Designing a minibinder against cathepsin L

The target is cathepsin L from Geodia barretti.

Target sequence: MSGSVAVPTGDEKELQAAVASVGPVAVAVDGRNKAFRYYSSGVYDASRCSSSNIQHAMVVTGYGTFSGKDYWLVKNSWGSHWGMEGYILMSRNQYNQCGIATDASYPTL

Starting binder sequence: EELKPFGIADRHYEGYDEYLDKLYELIEEKIMRLFFAQYRNDGGDESDEEEYYEYAEREADVLVKDFLEQ

All structures and binding effects described here come from computer modelling, not from measurement.

1. What happens when the starting binder takes Y16H and I27D in its first helix and D66H in its second? Prediction: Binding is greatly diminished. Originally, binder Tyr16 grazes target Pro24, Ile27 rests on target Val59, and Asp66 forms a salt bridge with target Lys75. The variant cannot be placed reliably, perhaps because it puts a charge beside a nonpolar valine while removing a charge pair. The starting design stays.

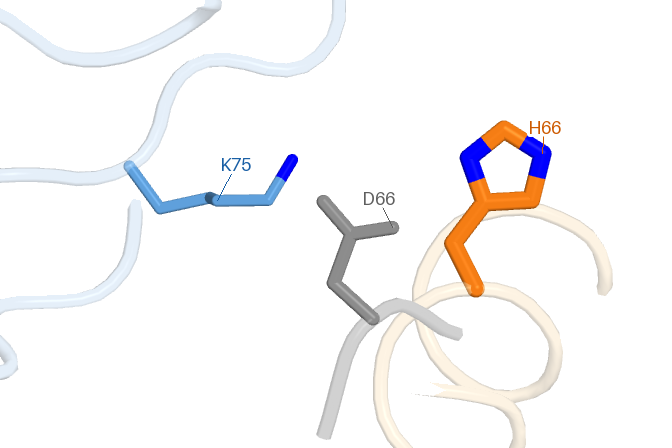
D66H near target Lys75, with the variant laid onto the earlier pose, the old side chain gray, the new one orange and target residues blue. Only one of the repeated predictions is pictured each time, with dashes for its possible hydrogen bonds; the description keeps to bonds found in a majority of the models.

2. How does the binder fare with G7A in its opening loop, L26V in the first helix and E59I in the second? Prediction: Binding is essentially unchanged, so nothing is kept. Binder Val26 touches target Ser105 and Pro107, where leucine reached Ser4, Ser105 and Tyr106. Binder Ile59 leans on target Ser77 but cannot form glutamate's hydrogen bond, and Ala7 loses a faint contact with target Thr61.

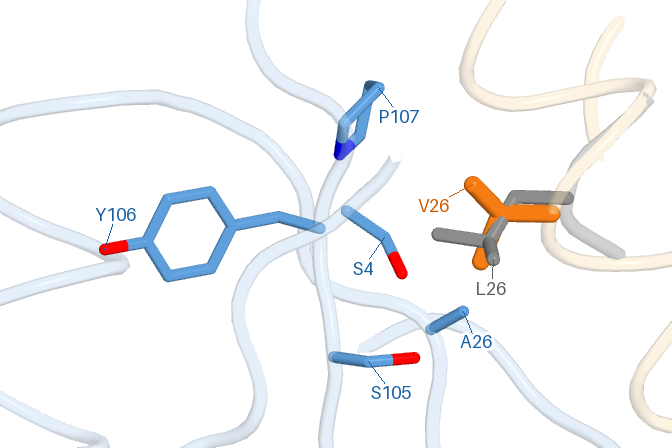
L26V with target Ser4, Ala26, Ser105, Tyr106 and Pro107.

3. What about the loop replacement I8L with the helix replacements E18M, L34F and E59H? Prediction: Binding holds level, and the starting design remains. Binder Leu8 adds target Thr61 to its Pro24 contact, Met18 stays on target Leu109, and His59 preserves the hydrogen bond to target Ser77. The bulkier binder Phe34 keeps target Ala28 and Gln55 but loses Ile54 and Ala57, so gains and losses may cancel.

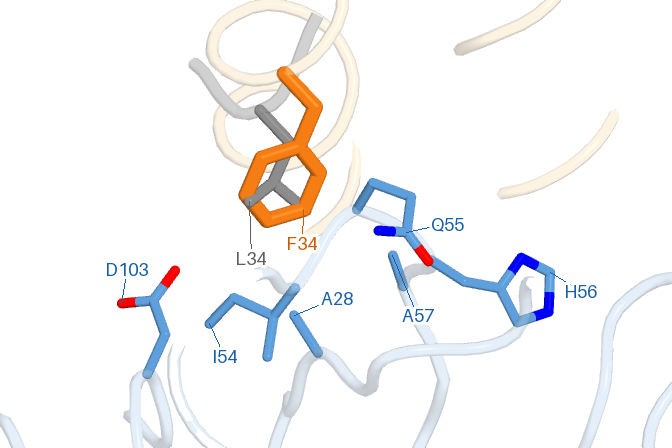
L34F with target Ala28, Ile54, Gln55, His56, Ala57 and Asp103.

4. Does I27L alone, in the first helix, make a difference? Prediction: It leaves binding about the same and is not kept. Binder Leu27 touches target Ala26 as well as Val59, while binder Arg11 and Lys22 lose contacts elsewhere. This nonpolar strand surface appears to accept either isomer.

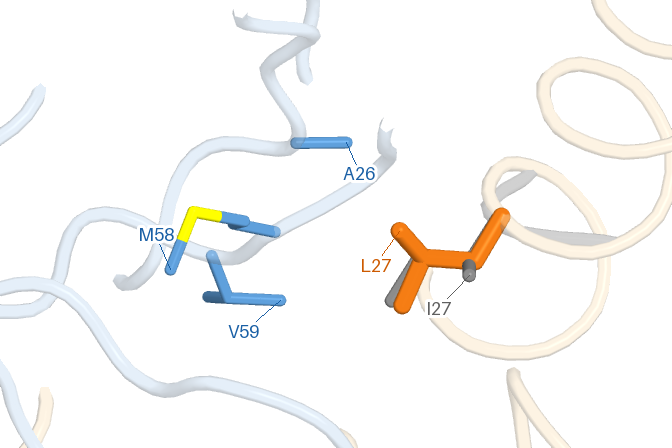
I27L with target Ala26, Met58 and Val59.

5. What does R11H do in the opening loop? Prediction: Binding hardly shifts, and the replacement is dropped. Binder Arg11 donates a hydrogen bond to the backbone of target Ala20, whereas the shorter histidine finds no lasting partner. That bond seems to contribute little.

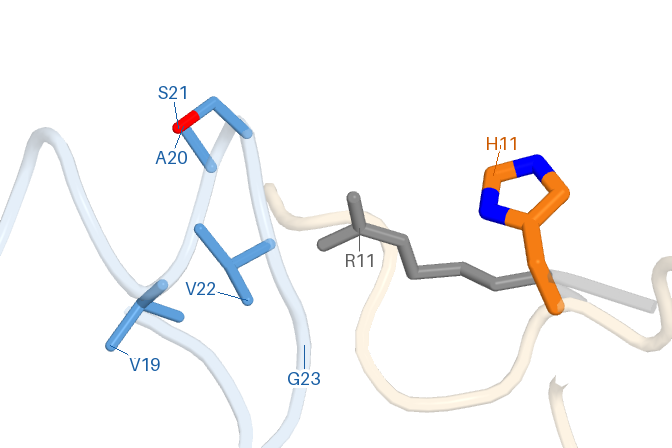
R11H with the target stretch from Val19 to Gly23.

6. What follows from L3R in the loop, K30R in the first helix, and L63A and F67Y in the second? Prediction: The variant sharply diminishes binding and is discarded. In the starting binder, Leu3 meets target Tyr71, Lys30 pairs with target Asp103, and Phe67 touches target Thr61. Binder Leu63 covers target Met58, Val59 and Lys75 through Ser77, a patch alanine is probably too small to fill. With no dependable model of the new complex, the cause stays uncertain.

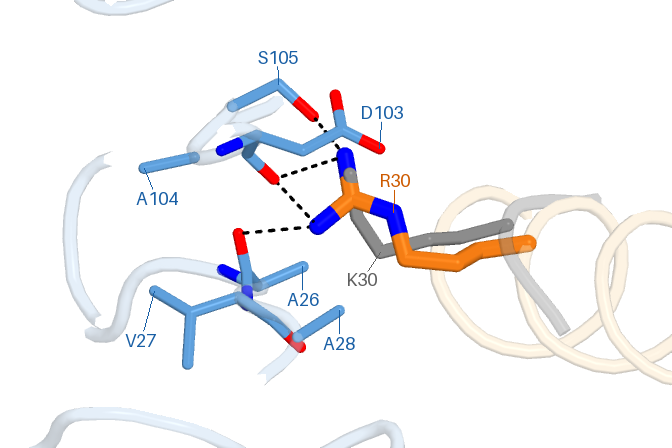
K30R with target Ala26, Val27, Ala28, Asp103, Ala104 and Ser105.

7. How do K22E, L23E and K30N in the first helix combine with D66L in the second? Prediction: Binding falls steeply, leaving the starting design in place. Binder Lys22 and Leu23 originally lie against target Pro107, with Leu23 also on Pro24, and these nonpolar rings offer glutamate no charged partner. The replacements also remove the charges that pair with target Asp103 and Lys75. Any of this could explain why no reliable arrangement emerges.

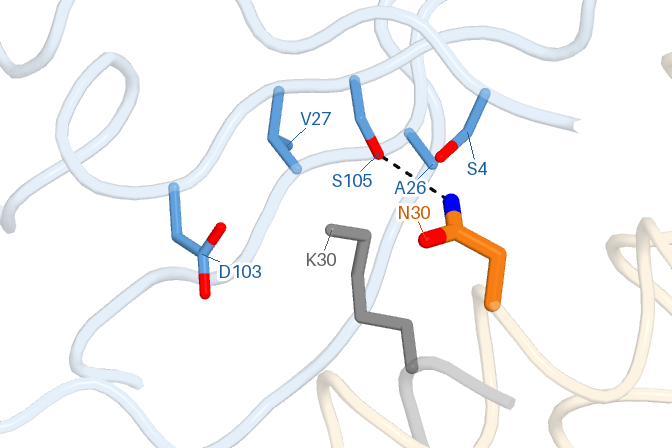
K30N with target Ser4, Ala26, Val27, Asp103 and Ser105.

8. What comes of the helix replacements I27T, K30A and L63M? Prediction: Binding is much diminished, and the variant is set aside. Its position on the target is uncertain. Threonine brings a hydroxyl to the site facing target Val59, and methionine is more flexible than binder Leu63. Alanine has neither lysine's long reach across target Ala26 and Val27 nor its ability to bond with Asp103 and Ser105. These effects cannot be separated.

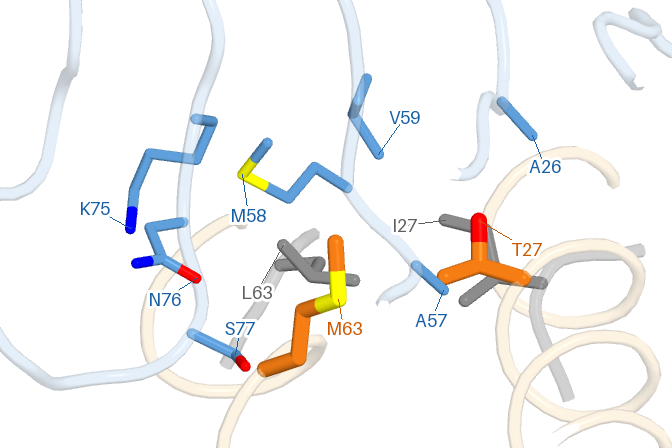
L63M and I27T with target Ala26, Ala57, Met58, Val59, Lys75, Asn76 and Ser77.

9. What does L26V do by itself in the first helix? Prediction: Binding stays much as it was, so the starting design continues. Binder Val26 again trades target Ser4 and Tyr106 for Pro107 while keeping Ser105. The smaller nonpolar side chain appears sufficient here.

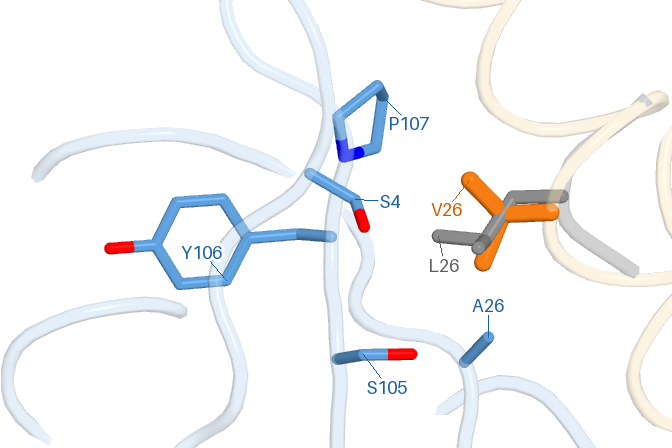
L26V with target Ser4, Ala26, Ser105, Tyr106 and Pro107.

10. How does the loop respond to R11K? Prediction: There is no appreciable change in binding, and arginine stays. Binder Lys11 retains the positive charge but loses the hydrogen bond to the backbone of target Ala20. As with histidine, that bond looks dispensable.

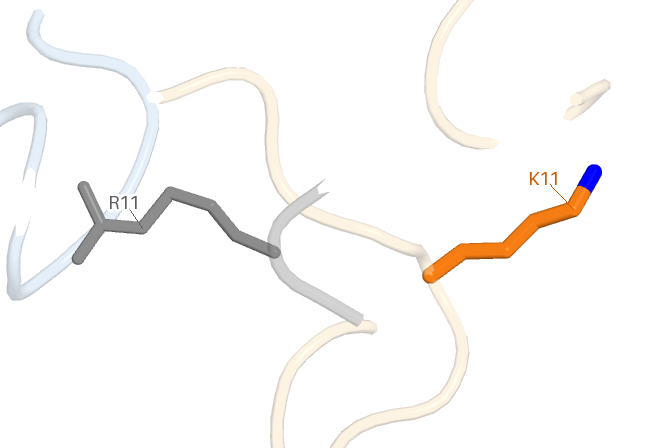
R11K with the old binder laid onto the new pose and no target residue close enough to be drawn.

11. What if A9N in the loop joins I27L and F67L in the helices? Prediction: The combination boosts binding and becomes the best design so far. Binder Leu67 contacts target Pro24 and Lys75, where phenylalanine touched Thr61, and Leu27 adds target Ala26. Position 9 has no stable contact before or after, but binder Leu3 moves from target Tyr71 to Met84 and Tyr87. Since I27L alone was neutral, the gain probably involves the other replacements.

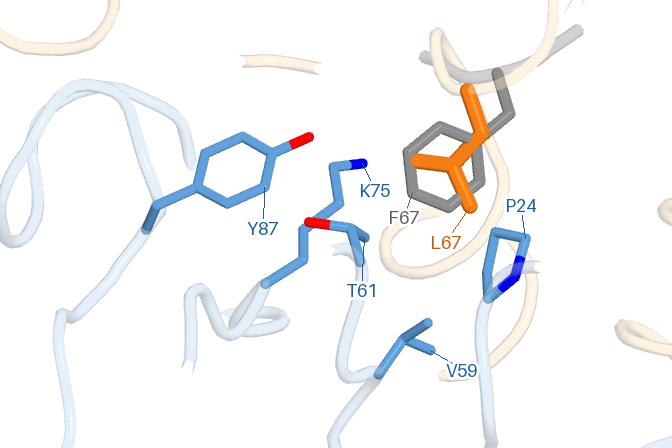
F67L with target Pro24, Val59, Thr61, Lys75 and Tyr87.

12. What is the effect of F6I in the opening loop of this new design? Prediction: Binding gets a boost, and the replacement is carried forward. Binder Phe6 sits against target Phe66, Tyr71 and Leu89, whereas Ile6 lies against target Tyr63 and bonds with it backbone to backbone. Binder Glu1 gains contacts with target Phe66 and Ser67, and Glu2 no longer sits near the like charge of target Glu85. Isoleucine favors extended backbones, which may help the loop align with the target strand.

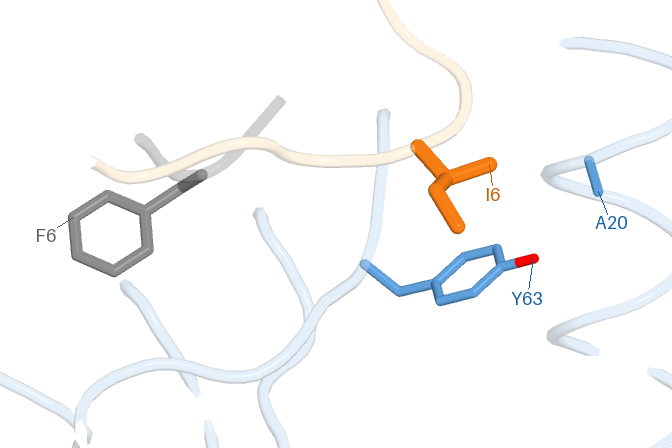
F6I with target Ala20 and Tyr63, the old binder laid onto the new pose.

13. How does E2V in the loop fare with K22A, L26V and L63I in the helices? Prediction: Together they boost binding, and all are kept. Binder Ala22 and Val26 hold on to target Pro107 and now meet Met1, as does binder Glu25, possibly because smaller side chains leave room for the methionine. Binder Ile63 covers much the same patch as leucine, and position 2 still only brushes target Phe66. No single replacement can take the credit.

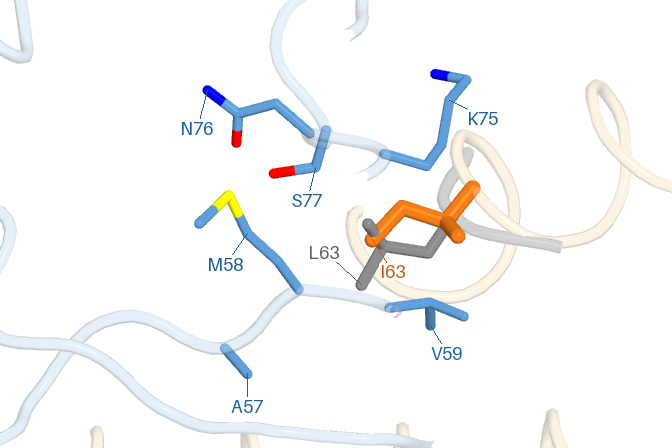
L63I with target Ala57, Met58, Val59, Lys75, Asn76 and Ser77.

14. What do V62I and V64I in the second helix achieve with Q70E at the binder's end? Prediction: Binding remains similar, and none is adopted. Binder Ile62 touches target Ser77 as valine does, and position 64 stays out of steady contact. Binder Glu70 preserves the hydrogen bond to target Tyr87, whose hydroxyl can partner either an amide or a carboxylate.

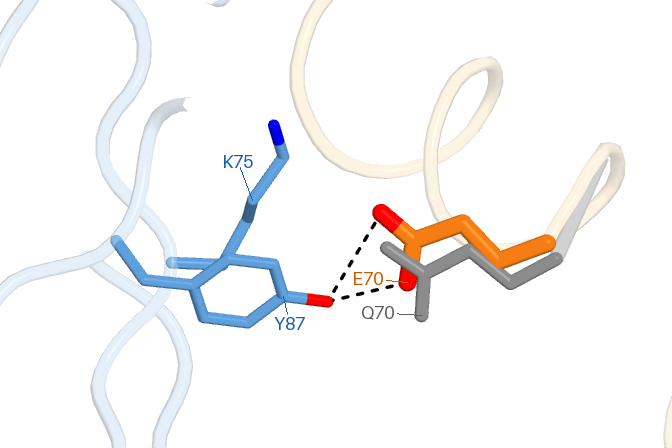
Q70E with target Lys75 and Tyr87.

15. What results from K30M and A37R in the first helix plus V62I in the second? Prediction: Binding is about level, so the best design so far stands. Binder Met30 gives up lysine's bonds to target Asp103 and Ser105 but spreads across Ala26, Val27, Ala28 and Ala57. Binder Arg37 reaches the backbone of target Ile54, which alanine does not, and Ile62 stays on target Ser77. The new contacts may offset the lost salt bridge.

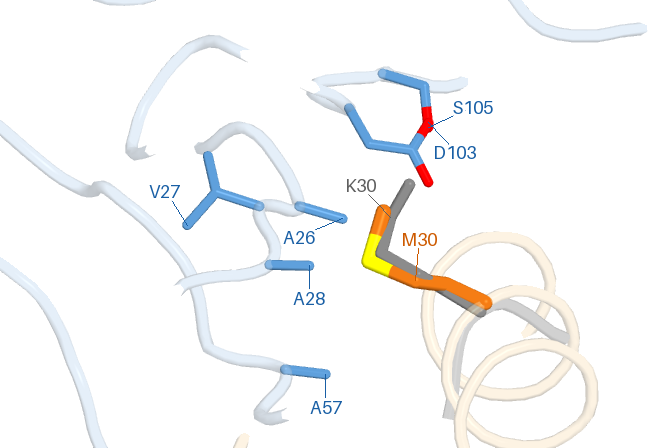
K30M with target Ala26, Val27, Ala28, Ala57, Asp103 and Ser105.

16. What happens with L23V and R33K in the first helix and I63L and L67A in the second? Prediction: Binding is strongly diminished, and the variant is dropped. Binder Val23 keeps target Pro107 but loses Pro24 and Val59. Binder Lys33 lacks arginine's salt bridge to target Asp103, and Ala67 falls away from target Thr61 and Lys75. Binder Leu63 retains isoleucine's contacts, so the shortened side chains are the likelier causes.

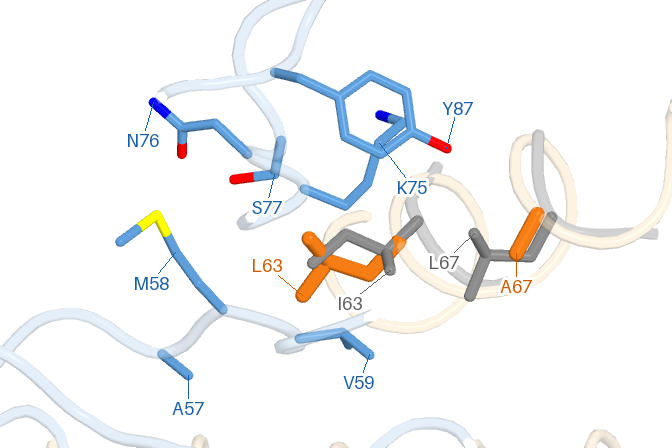
I63L and L67A with target Ala57, Met58, Val59, Lys75, Asn76, Ser77 and Tyr87.

17. How does the first helix take L23V, V26H and K30M? Prediction: These diminish binding and are not retained. Binder Val23 again loses target Pro24 and Val59. Binder His26 gains a hydrogen bond to target Ser105, but both it and Ala22 lose target Met1. Binder Met30 touches target Ala26 and Ala57 without lysine's polar bonds. K30M was tolerated earlier in other company, which suggests that positions 23 and 26 contribute to the decline.

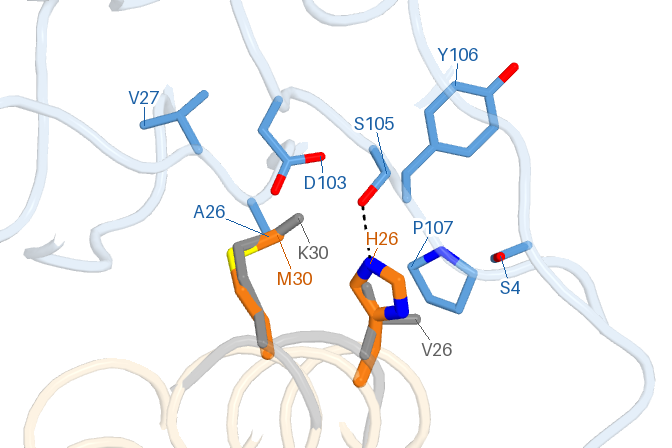
K30M and V26H with target Ser4, Ala26, Val27, Asp103, Ser105, Tyr106 and Pro107.

18. What about G7L and R11Q in the loop with Y19L in the first helix? Prediction: Binding is diminished, so the best design so far is unchanged. Binder Leu19 keeps target Val22 and Pro24 but loses Gly23, Pro107 and tyrosine's hydrogen bond to the Pro24 backbone. Binder Leu7 finds target Leu73, and Gln11 leaves target Ser21 and Gly23 for the Thr61 backbone. Binder Ile6 also loses its backbone bond to target Tyr63, so either the loop's shift or the missing tyrosine could be responsible.

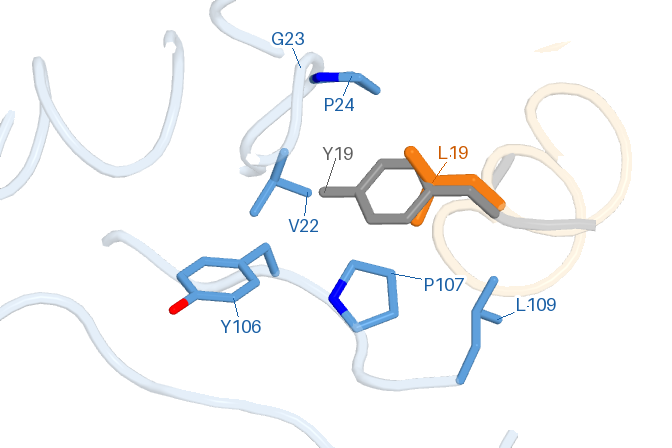
Y19L with target Val22, Gly23, Pro24, Tyr106, Pro107 and Leu109.

19. What does R11Q in the loop do alongside the helix replacements L20E, E25D and D66H? Prediction: Binding drops heavily, and the variant is not kept. Binder Gln11 and Glu20 have no steady contacts, and the shorter Asp25 loses target Met1, as do Ala22 and Val26. Binder His66 forms a hydrogen bond with target Lys75 in place of the salt bridge. A weaker charge attraction and a new charge near target Pro24 may both contribute.

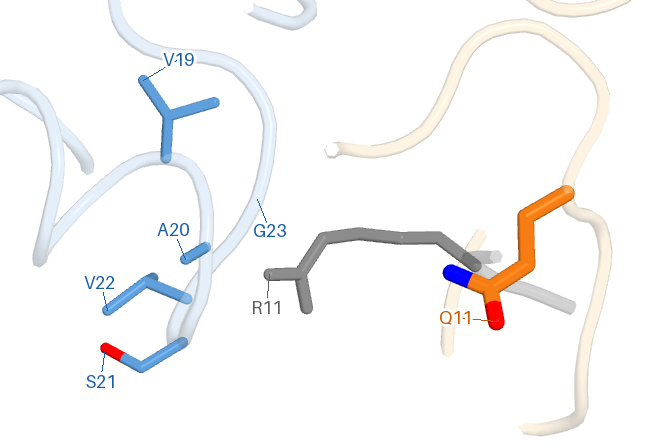
R11Q with the target stretch from Val19 to Gly23.

The best design overall is variant 13, which carries E2V, F6I, A9N, K22A, L26V, I27L, L63I and F67L. It is predicted to bind far better than the starting design, and its interface is modelled with confidence.

Final binder sequence: EVLKPIGINDRHYEGYDEYLDALYEVLEEKIMRLFFAQYRNDGGDESDEEEYYEYAEREADVIVKDLLEQ

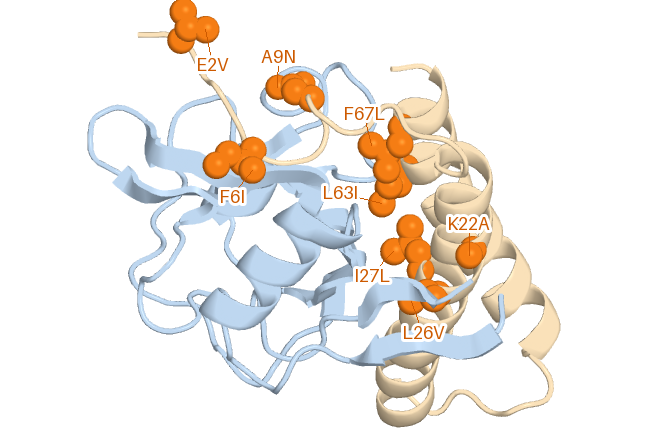
The final complex, with the target pale blue, the binder pale orange and the side chains that differ from the start as orange spheres.

For this target, the predictions favor a nonpolar core built from binder Leu23, leucine or isoleucine at 27 and 63, and Leu67, covering target Pro24, Val59, Lys75 and their neighbors. Small side chains at binder positions 22 and 26 appear to suit target Met1 and Pro107, while binder Tyr19 supplies both a ring and a hydrogen bond at target Pro24. In the loop, binder Ile6 is the only replacement predicted to boost binding on its own, and it pairs with the strand at target Tyr63.

Around this core, the predictions favor binder Asp66 opposite target Lys75, and Lys30 and Arg33 opposite target Asp103, although methionine at 30 can be tolerated. Binder positions 11 and 59 appear more forgiving. The changes to avoid are charges at binder positions 20, 23 and 27, smaller side chains at 19, 23, 63 and 67, and loss of the acid at 66, though each was tested only alongside other replacements.